Q: What surface does this minibinder cover on its target, a DUF6908 domain-containing protein from Mariprofundus?

Target: MTREERIYKRLLKVFPDLESMDIGGHRKVVNEPYMPLSMDVLADTEYGRVISIAHNYVQNGDVMADPDMQLLVSFKKQTIQGMTFQNDGLGIYQECLFFDDNGKLMVQMSLLKSLNKFLDTWTKNLIAQGFVEAAQKQEVCDAD

Starting binder: MKINLDLDVDVKEFVKVLSKEDTEIALRFRRAFRGGRKMSKKQAQFYIQALLIRAAKEMSDEEAEKFLKALEKSEKLQEAAAFFEELLAER

Predicted structure:
Amino acid sequence: MTREERIYKRLLKVFPDLESMDIGGHRKVVNEPYMPLSMDVLADTEYGRVISIAHNYVQNGDVMADPDMQLLVSFKKQTIQGMTFQNDGLGIYQECLFFDDNGKLMVQMSLLKSLNKFLDTWTKNLIAQGFVEAAQKQEVCDAD
Amino acid sequence: MKINLDLDVDVKEFVKVLSKEDTEIALRFRRAFRGGRKMSKKQAQFYIQALLIRAAKEMSDEEAEKFLKALEKSEKLQEAAAFFEELLAER
């Protein structure tokens, strides 16, 4: 199983309805004492579904990302790849996988490997921190 | 409805309008545009498209009318305003 297949499996455990969600759909998983995890469905493309996941905190009234990543989800291949990375506290924004004006998918391969390595660690941590269980609890509560 | 990836939106003007909104939806999406000034046009438009779709589903009639009017006041946001109006008409 590849790294990108493992990332897919982990995130689909946290967000099992990801494929059926509409664009503009959103989930927020609260799991104290950890920062909440937000997910937004951003677009559907010929290469897959674009989503974001983020941990946010508030600084001087501003919502800050630590981090926010856009991800490319392929349900056909059962893979997730990192596209962007944003950390507002450090002033960092990177794009390693992105669409040009014609809709063609472009890549910076060395950045992609770095972002996917970070994402592999981050998603392992989400599992270990209990985000799957936290998401399931919220789903029951949000049903009312 | 098919999502329009060709939506041509002036990101700076959109962020100005968004910064005046106090809705939970607007506050959540405003964080994404902290990096949006460095973000490629296509990536920023993914966020704007998703926000407009979500806003159309979740805003009250009063909130949606106010937001639409704010978009319509900017000559640079006419395409976004038209898209949002179309989304509202379909709900």

A: It covers a face made mostly of strands, where the target's acidic Asp40, Asp68 and Glu95 lie among Leu42, Tyr93 and Phe99. The binder's second and third helices supply most of the contacts. None of these binders has been made or assayed, so all structures and outcomes are predictions.

Q: Binder Arg31, in helix 2, forms salt bridges with target Asp40 and Asp68, and Ile53, in helix 3, rests on target Ile23. Can I order R31N with I53Y without losing binding?

A: Yes, predicted binding holds steady. Asn31 loses the bridges, while Tyr53 adds target Asp22, perhaps compensating. Only improvements carry forward, so the starting design stays.

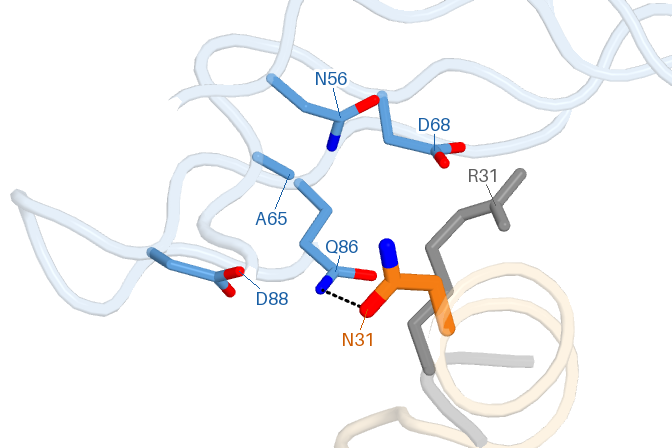
R31N near target Asn56 and Asp68, with the old side chain gray, the new one orange and target residues blue. The close-ups each come from a single predicted structure, whose polar contacts are dashed; some don't hold up in repeat predictions, and the text doesn't count them.

Q: In helix 2, Arg28 pairs with target Asp40 and Ala32 grazes Gln86. Would R28D with A32V raise or lower binding?

A: Neither, the prediction says. The salt bridge goes, but Val32 settles against target Leu42, which may offset it.

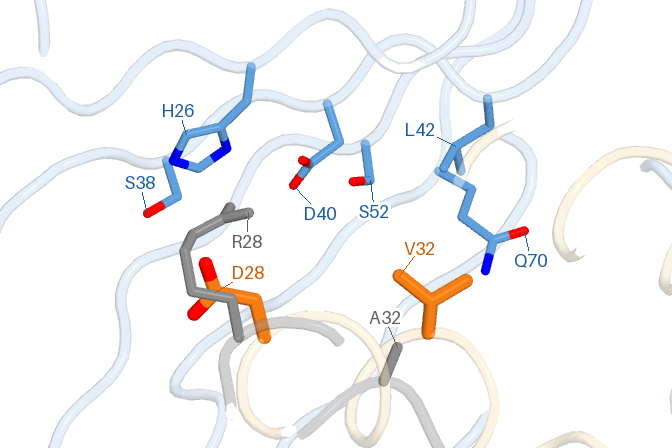
R28D and A32V with target Asp40 and Leu42.

Q: Loop residue Ile3 lies against target Ile23, and helix 3's Lys42 against Phe99. Do I3T and K42E make a better or worse binder?

A: A far worse one is predicted. No reliable bound arrangement emerges, so contacts cannot explain the drop.

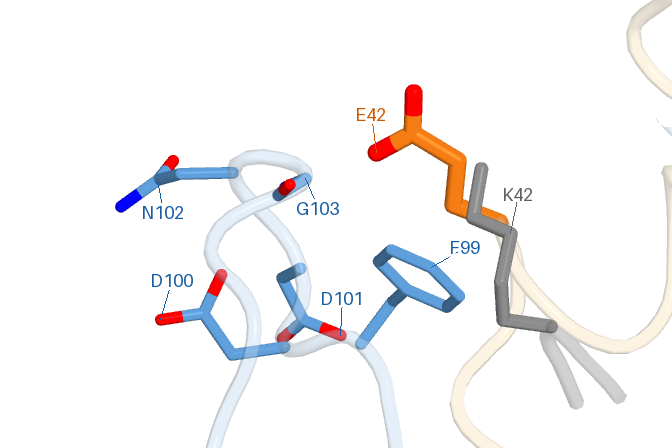
K42E with target Phe99, Asp100 and Asp101.

Q: Gly35, in helix 2, has no stable partner, and loop residue Met39 meets target Tyr93. True or false: G35E with M39R strengthens binding.

A: False; computed binding is essentially unchanged. Arg39 hydrogen-bonds to target Gln86 and Tyr93, but repulsion between Glu35 and target Asp88 may cancel any benefit.

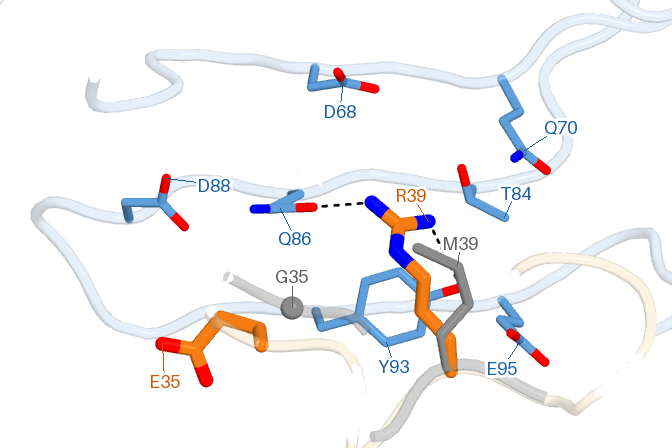
G35E and M39R with target Gln86, Asp88 and Tyr93.

Q: Arg28 pairs with target Asp40, and loop residue Lys38 brushes Tyr93. Hypothetically, would R28Q with K38Y bind worse or better?

A: Neither, as modelled. Gln28 gives up the bridge and Tyr38 leans on target Tyr93, possibly an even trade.

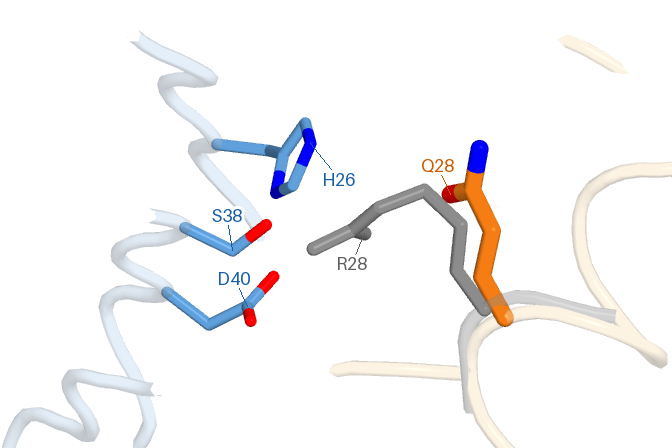
R28Q with target His26, Ser38 and Asp40.

Q: Arg31 bridges target Asp40 and Asp68, while Gln43, in helix 3, contacts Gln70 and Phe98. How do R31A and Q43T alter the interaction?

A: The predicted interaction is enhanced, making this the best design so far. Ala31 nestles against target Val63, Thr43 hydrogen-bonds to target Glu95, and binder Arg28 now reaches both aspartates. One arginine may suffice there, though neither replacement can be credited alone.

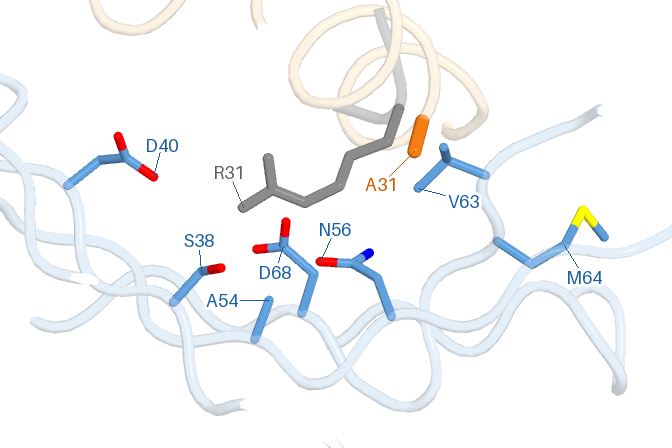
R31A with target Asp40, Val63 and Asp68.

Q: Arg28 now also bonds to target Ser52, and Ile53 covers Ile23 and Gly24. Can I safely add R28D and I53Y?

A: No, binding is expected to drop. Asp28 loses arginine's partners, and Tyr53 keeps only target Ile23. With binder Arg31 gone, an acid near this acidic patch is probably harder to tolerate.

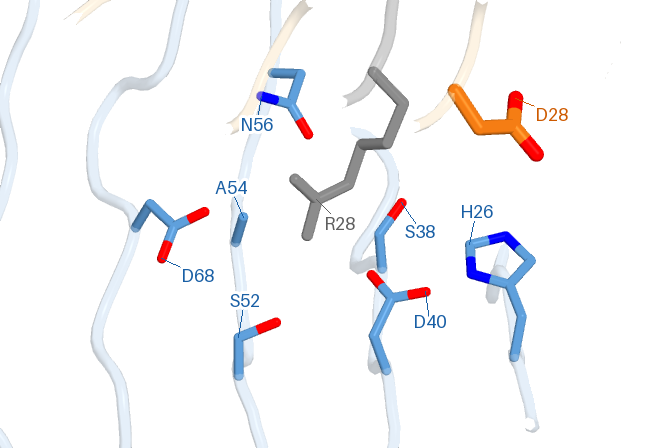
R28D with target Asp40, Ser52 and Asp68.

Q: Given Arg28's bridges and Ala31's fit against target Val63, would R28W with A31I raise or lower binding?

A: Lower it, by prediction. Trp28 hydrogen-bonds to target Asp40 and Ile31 still meets Val63. Lost charge or added bulk could be responsible.

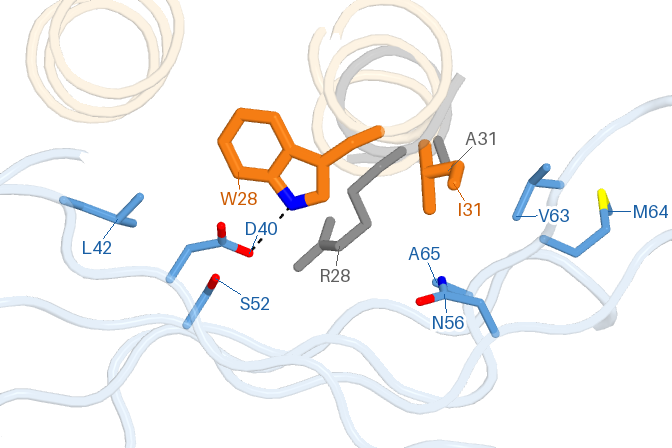
R28W and A31I with target Asp40 and Val63.

Q: Take Arg28 on the target's aspartates again, and Ile53 on its Ile23 and Gly24. Is a design with R28Q and I53L better or worse?

A: Neither; predicted binding stays comparable. Gln28 hydrogen-bonds to target Asp40, Leu53 retains Ile23, and binder Gln49 gains a bond to the target's Leu42 backbone. A charge at position 28 therefore seems dispensable.

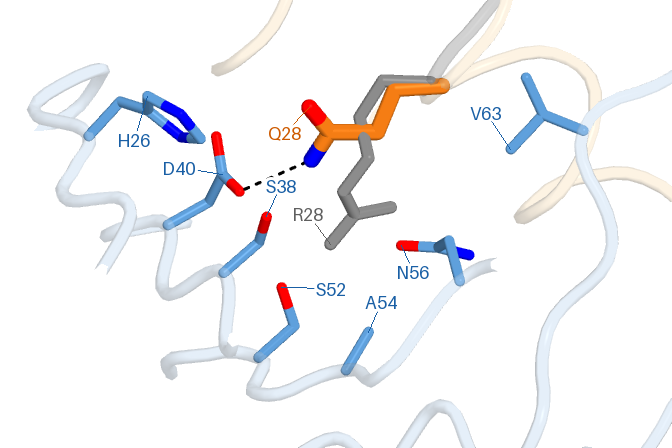
R28Q with target Asp40 and Ser52.

Q: Loop residue Asn4 skims target Ile23 and Asp44, while helix 3's Arg54 lies on His26 and pairs with Asp40. True or false: N4G with R54M strengthens binding.

A: False; modelled binding weakens. Met54 contacts target Gly24 and His26 but cannot form the salt bridge, a plausible cause. Gly4 may also loosen its loop.

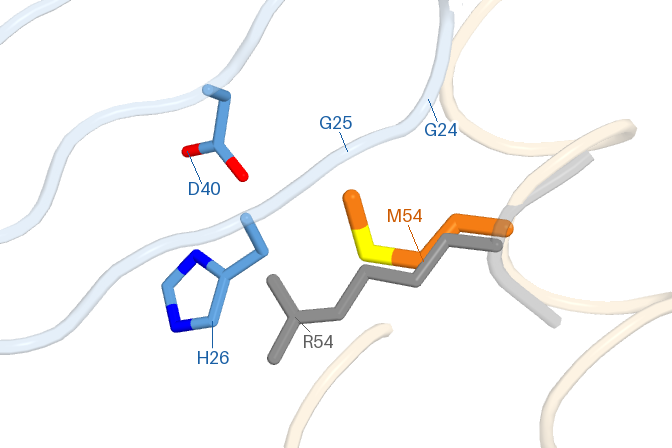
R54M with target Gly24, His26 and Asp40.

Q: With Met39 on target Tyr93 and Arg54 on His26 and Asp40, would M39Q plus R54K be worse or better?

A: Far worse, in the prediction. Gln39 keeps target Tyr93, but Lys54 rests only on Gly24, and binder Arg28 loses Ser52 and Asp68. Charge alone apparently cannot replace arginine's reach and broad hydrogen-bonding tip.

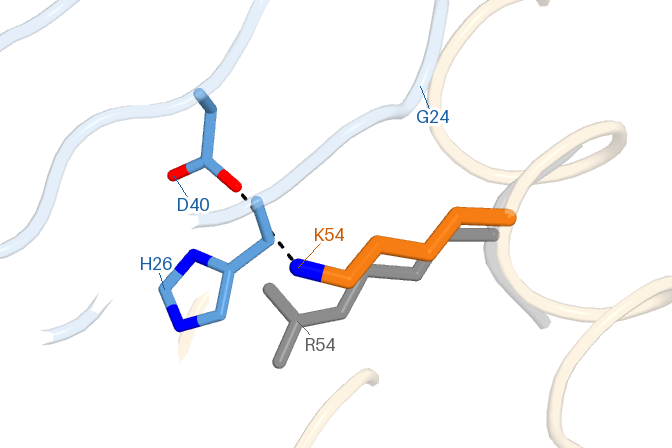
R54K with target Gly24, His26 and Asp40.

Q: In the binder's loop, Met39 touches target Tyr93, and Ser40 bonds to Glu95 through backbone and side chain. What do M39L and S40Y do?

A: They diminish the predicted interaction. Leu39 shifts to target Glu95, while Tyr40 lies against Glu95 and Phe98, keeping just the backbone bond. Losing serine's bond or methionine's packing may be the cost.

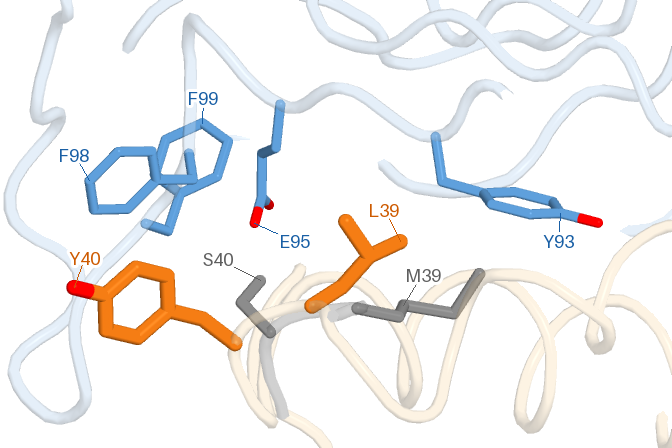
M39L and S40Y with target Tyr93, Glu95 and Phe98.

Q: Leu27, in helix 2, grazes target Val63. Tyr47, in helix 3, contacts target Leu42, Ser52 and Gln70 and hydrogen-bonds to Asp68. Can I order L27K with Y47K without worry?

A: Yes, binding is predicted to improve, and this becomes the best design so far. Both lysines make only faint contact, so the contacts explain little. Extra positive charge may suit this acidic face.

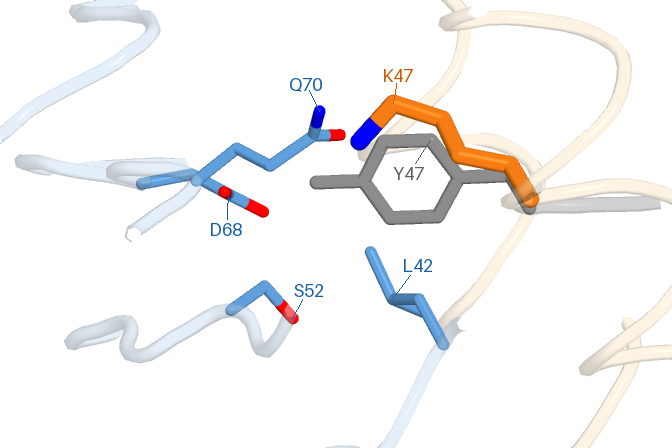
Y47K with target Leu42, Asp68 and Gln70.

Q: Ala31 sits against target Val63, and Lys38 against Tyr93. Would A31M with K38L raise or lower binding?

A: The prediction is lower. Leu38 keeps target Tyr93, but Met31 moves onto Asp62 and Met64, and binder Arg34 loses its bond to the Val63 backbone. Methionine may be too large here.

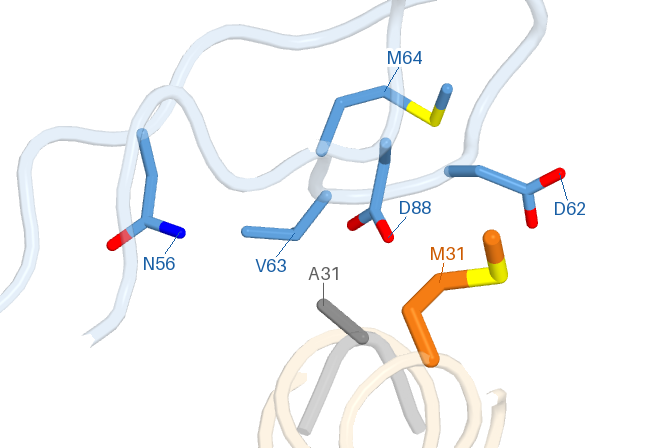
A31M with target Asp62, Val63 and Met64.

Q: That Arg34, in helix 2, also pairs with target Asp88, and Thr43 bonds to Glu95. Do R34H and T43Q make a better or worse binder?

A: A worse one, as computed. His34 hydrogen-bonds to target Asp88 without the salt bridge or the Val63 bond, and Gln43 trades Glu95 for Gln70 and Phe98. Either loss could matter.

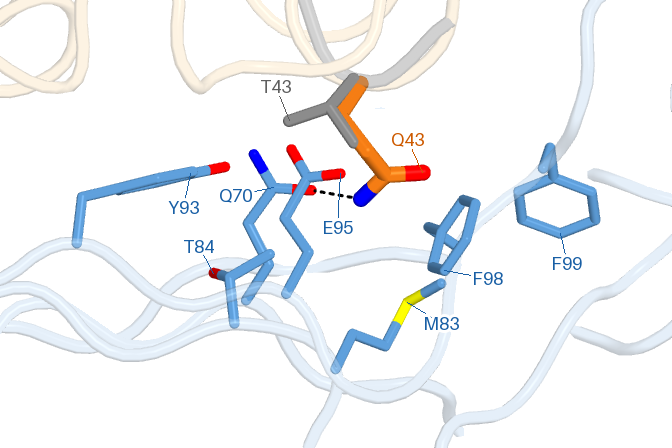
T43Q with target Gln70, Glu95 and Phe98.

Q: Ile25 and Arg30, in helix 2, make no lasting target contact. True or false: I25E with R30K strengthens binding.

A: True, predicted binding improves, giving a new best design so far. Lys30 has no steady partner and Glu25 sits near the like-charged target Asp40, so the benefit may be indirect: binder Lys27 now meets target Val63, and Arg28 gains His26 and Ser38.

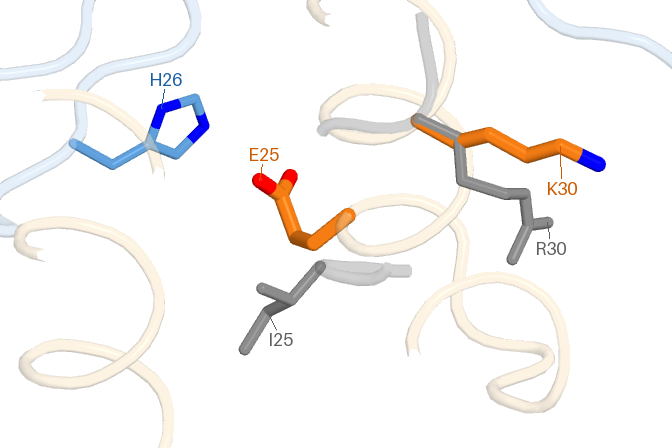
I25E and R30K with target His26.

Q: Gly35 lightly touches target Gln86 and Tyr93, and Ser40 bonds to Glu95. How do G35F and S40N alter the interaction?

A: They leave it about the same in the prediction and are not kept. Phe35 spreads over target Gln86, Gly91, Ile92 and Tyr93, but Asn40 loses the side-chain bond to Glu95, perhaps cancelling that gain.

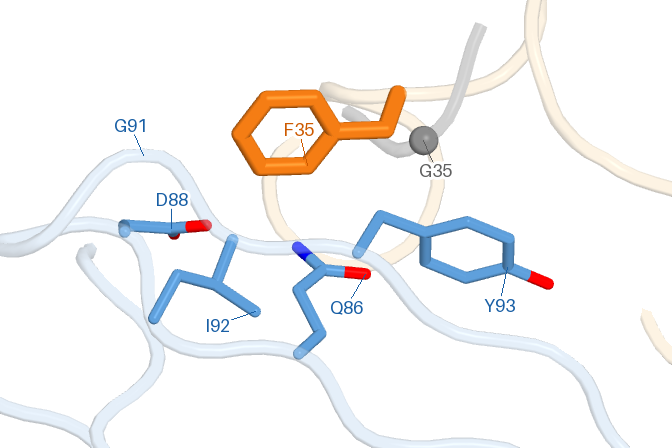
G35F with target Gln86, Gly91, Ile92 and Tyr93.

Q: Which design is best overall?

A: The one carrying I25E, L27K, R30K, R31A, Q43T and Y47K. It is predicted to bind far better than the start, with a confidently modelled interface.

Its sequence: MKINLDLDVDVKEFVKVLSKEDTEEAKRFKAAFRGGRKMSKKTAQFKIQALLIRAAKEMSDEEAEKFLKALEKSEKLQEAAAFFEELLAER

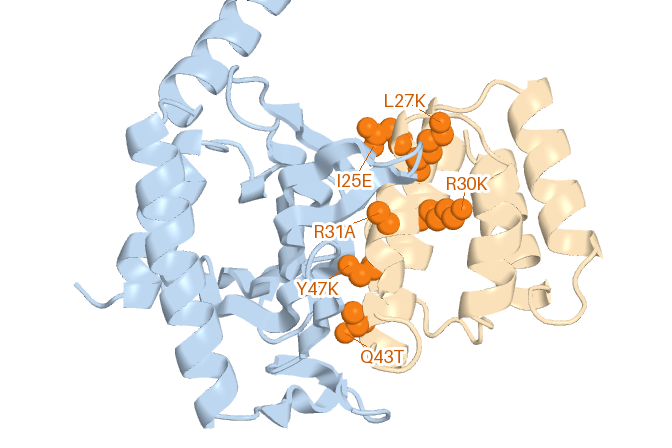
The final complex, with the target pale blue, the binder pale orange and side chains that differ from the start as orange spheres.

Q: What does this target want from a binder?

A: The predictions favor basic side chains facing its acids: binder Arg54 on target Asp40, Arg34 on Asp88 and Lys57 on Asp22. Binder Arg28 also engages Asp40, though glutamine can serve. They favor a small residue at binder position 31 against target Val63, and short hydroxyl side chains at 40 and 43 for Glu95. Lysines at 27 and 47 help as a pair, as do Glu25 and Lys30.

Nonpolar contacts complete the interface: binder Met39 on target Tyr93, Phe46 on Val50 and Phe99, Ala50 on Leu42, and Ile53 on Ile23.

The predictions argue against replacing Arg54, even with lysine, against bulk at 31 or 40, against an acid at 28 once Arg31 is gone, and against I3T with K42E. Every replacement comes paired with another, so these single-position preferences remain inferences.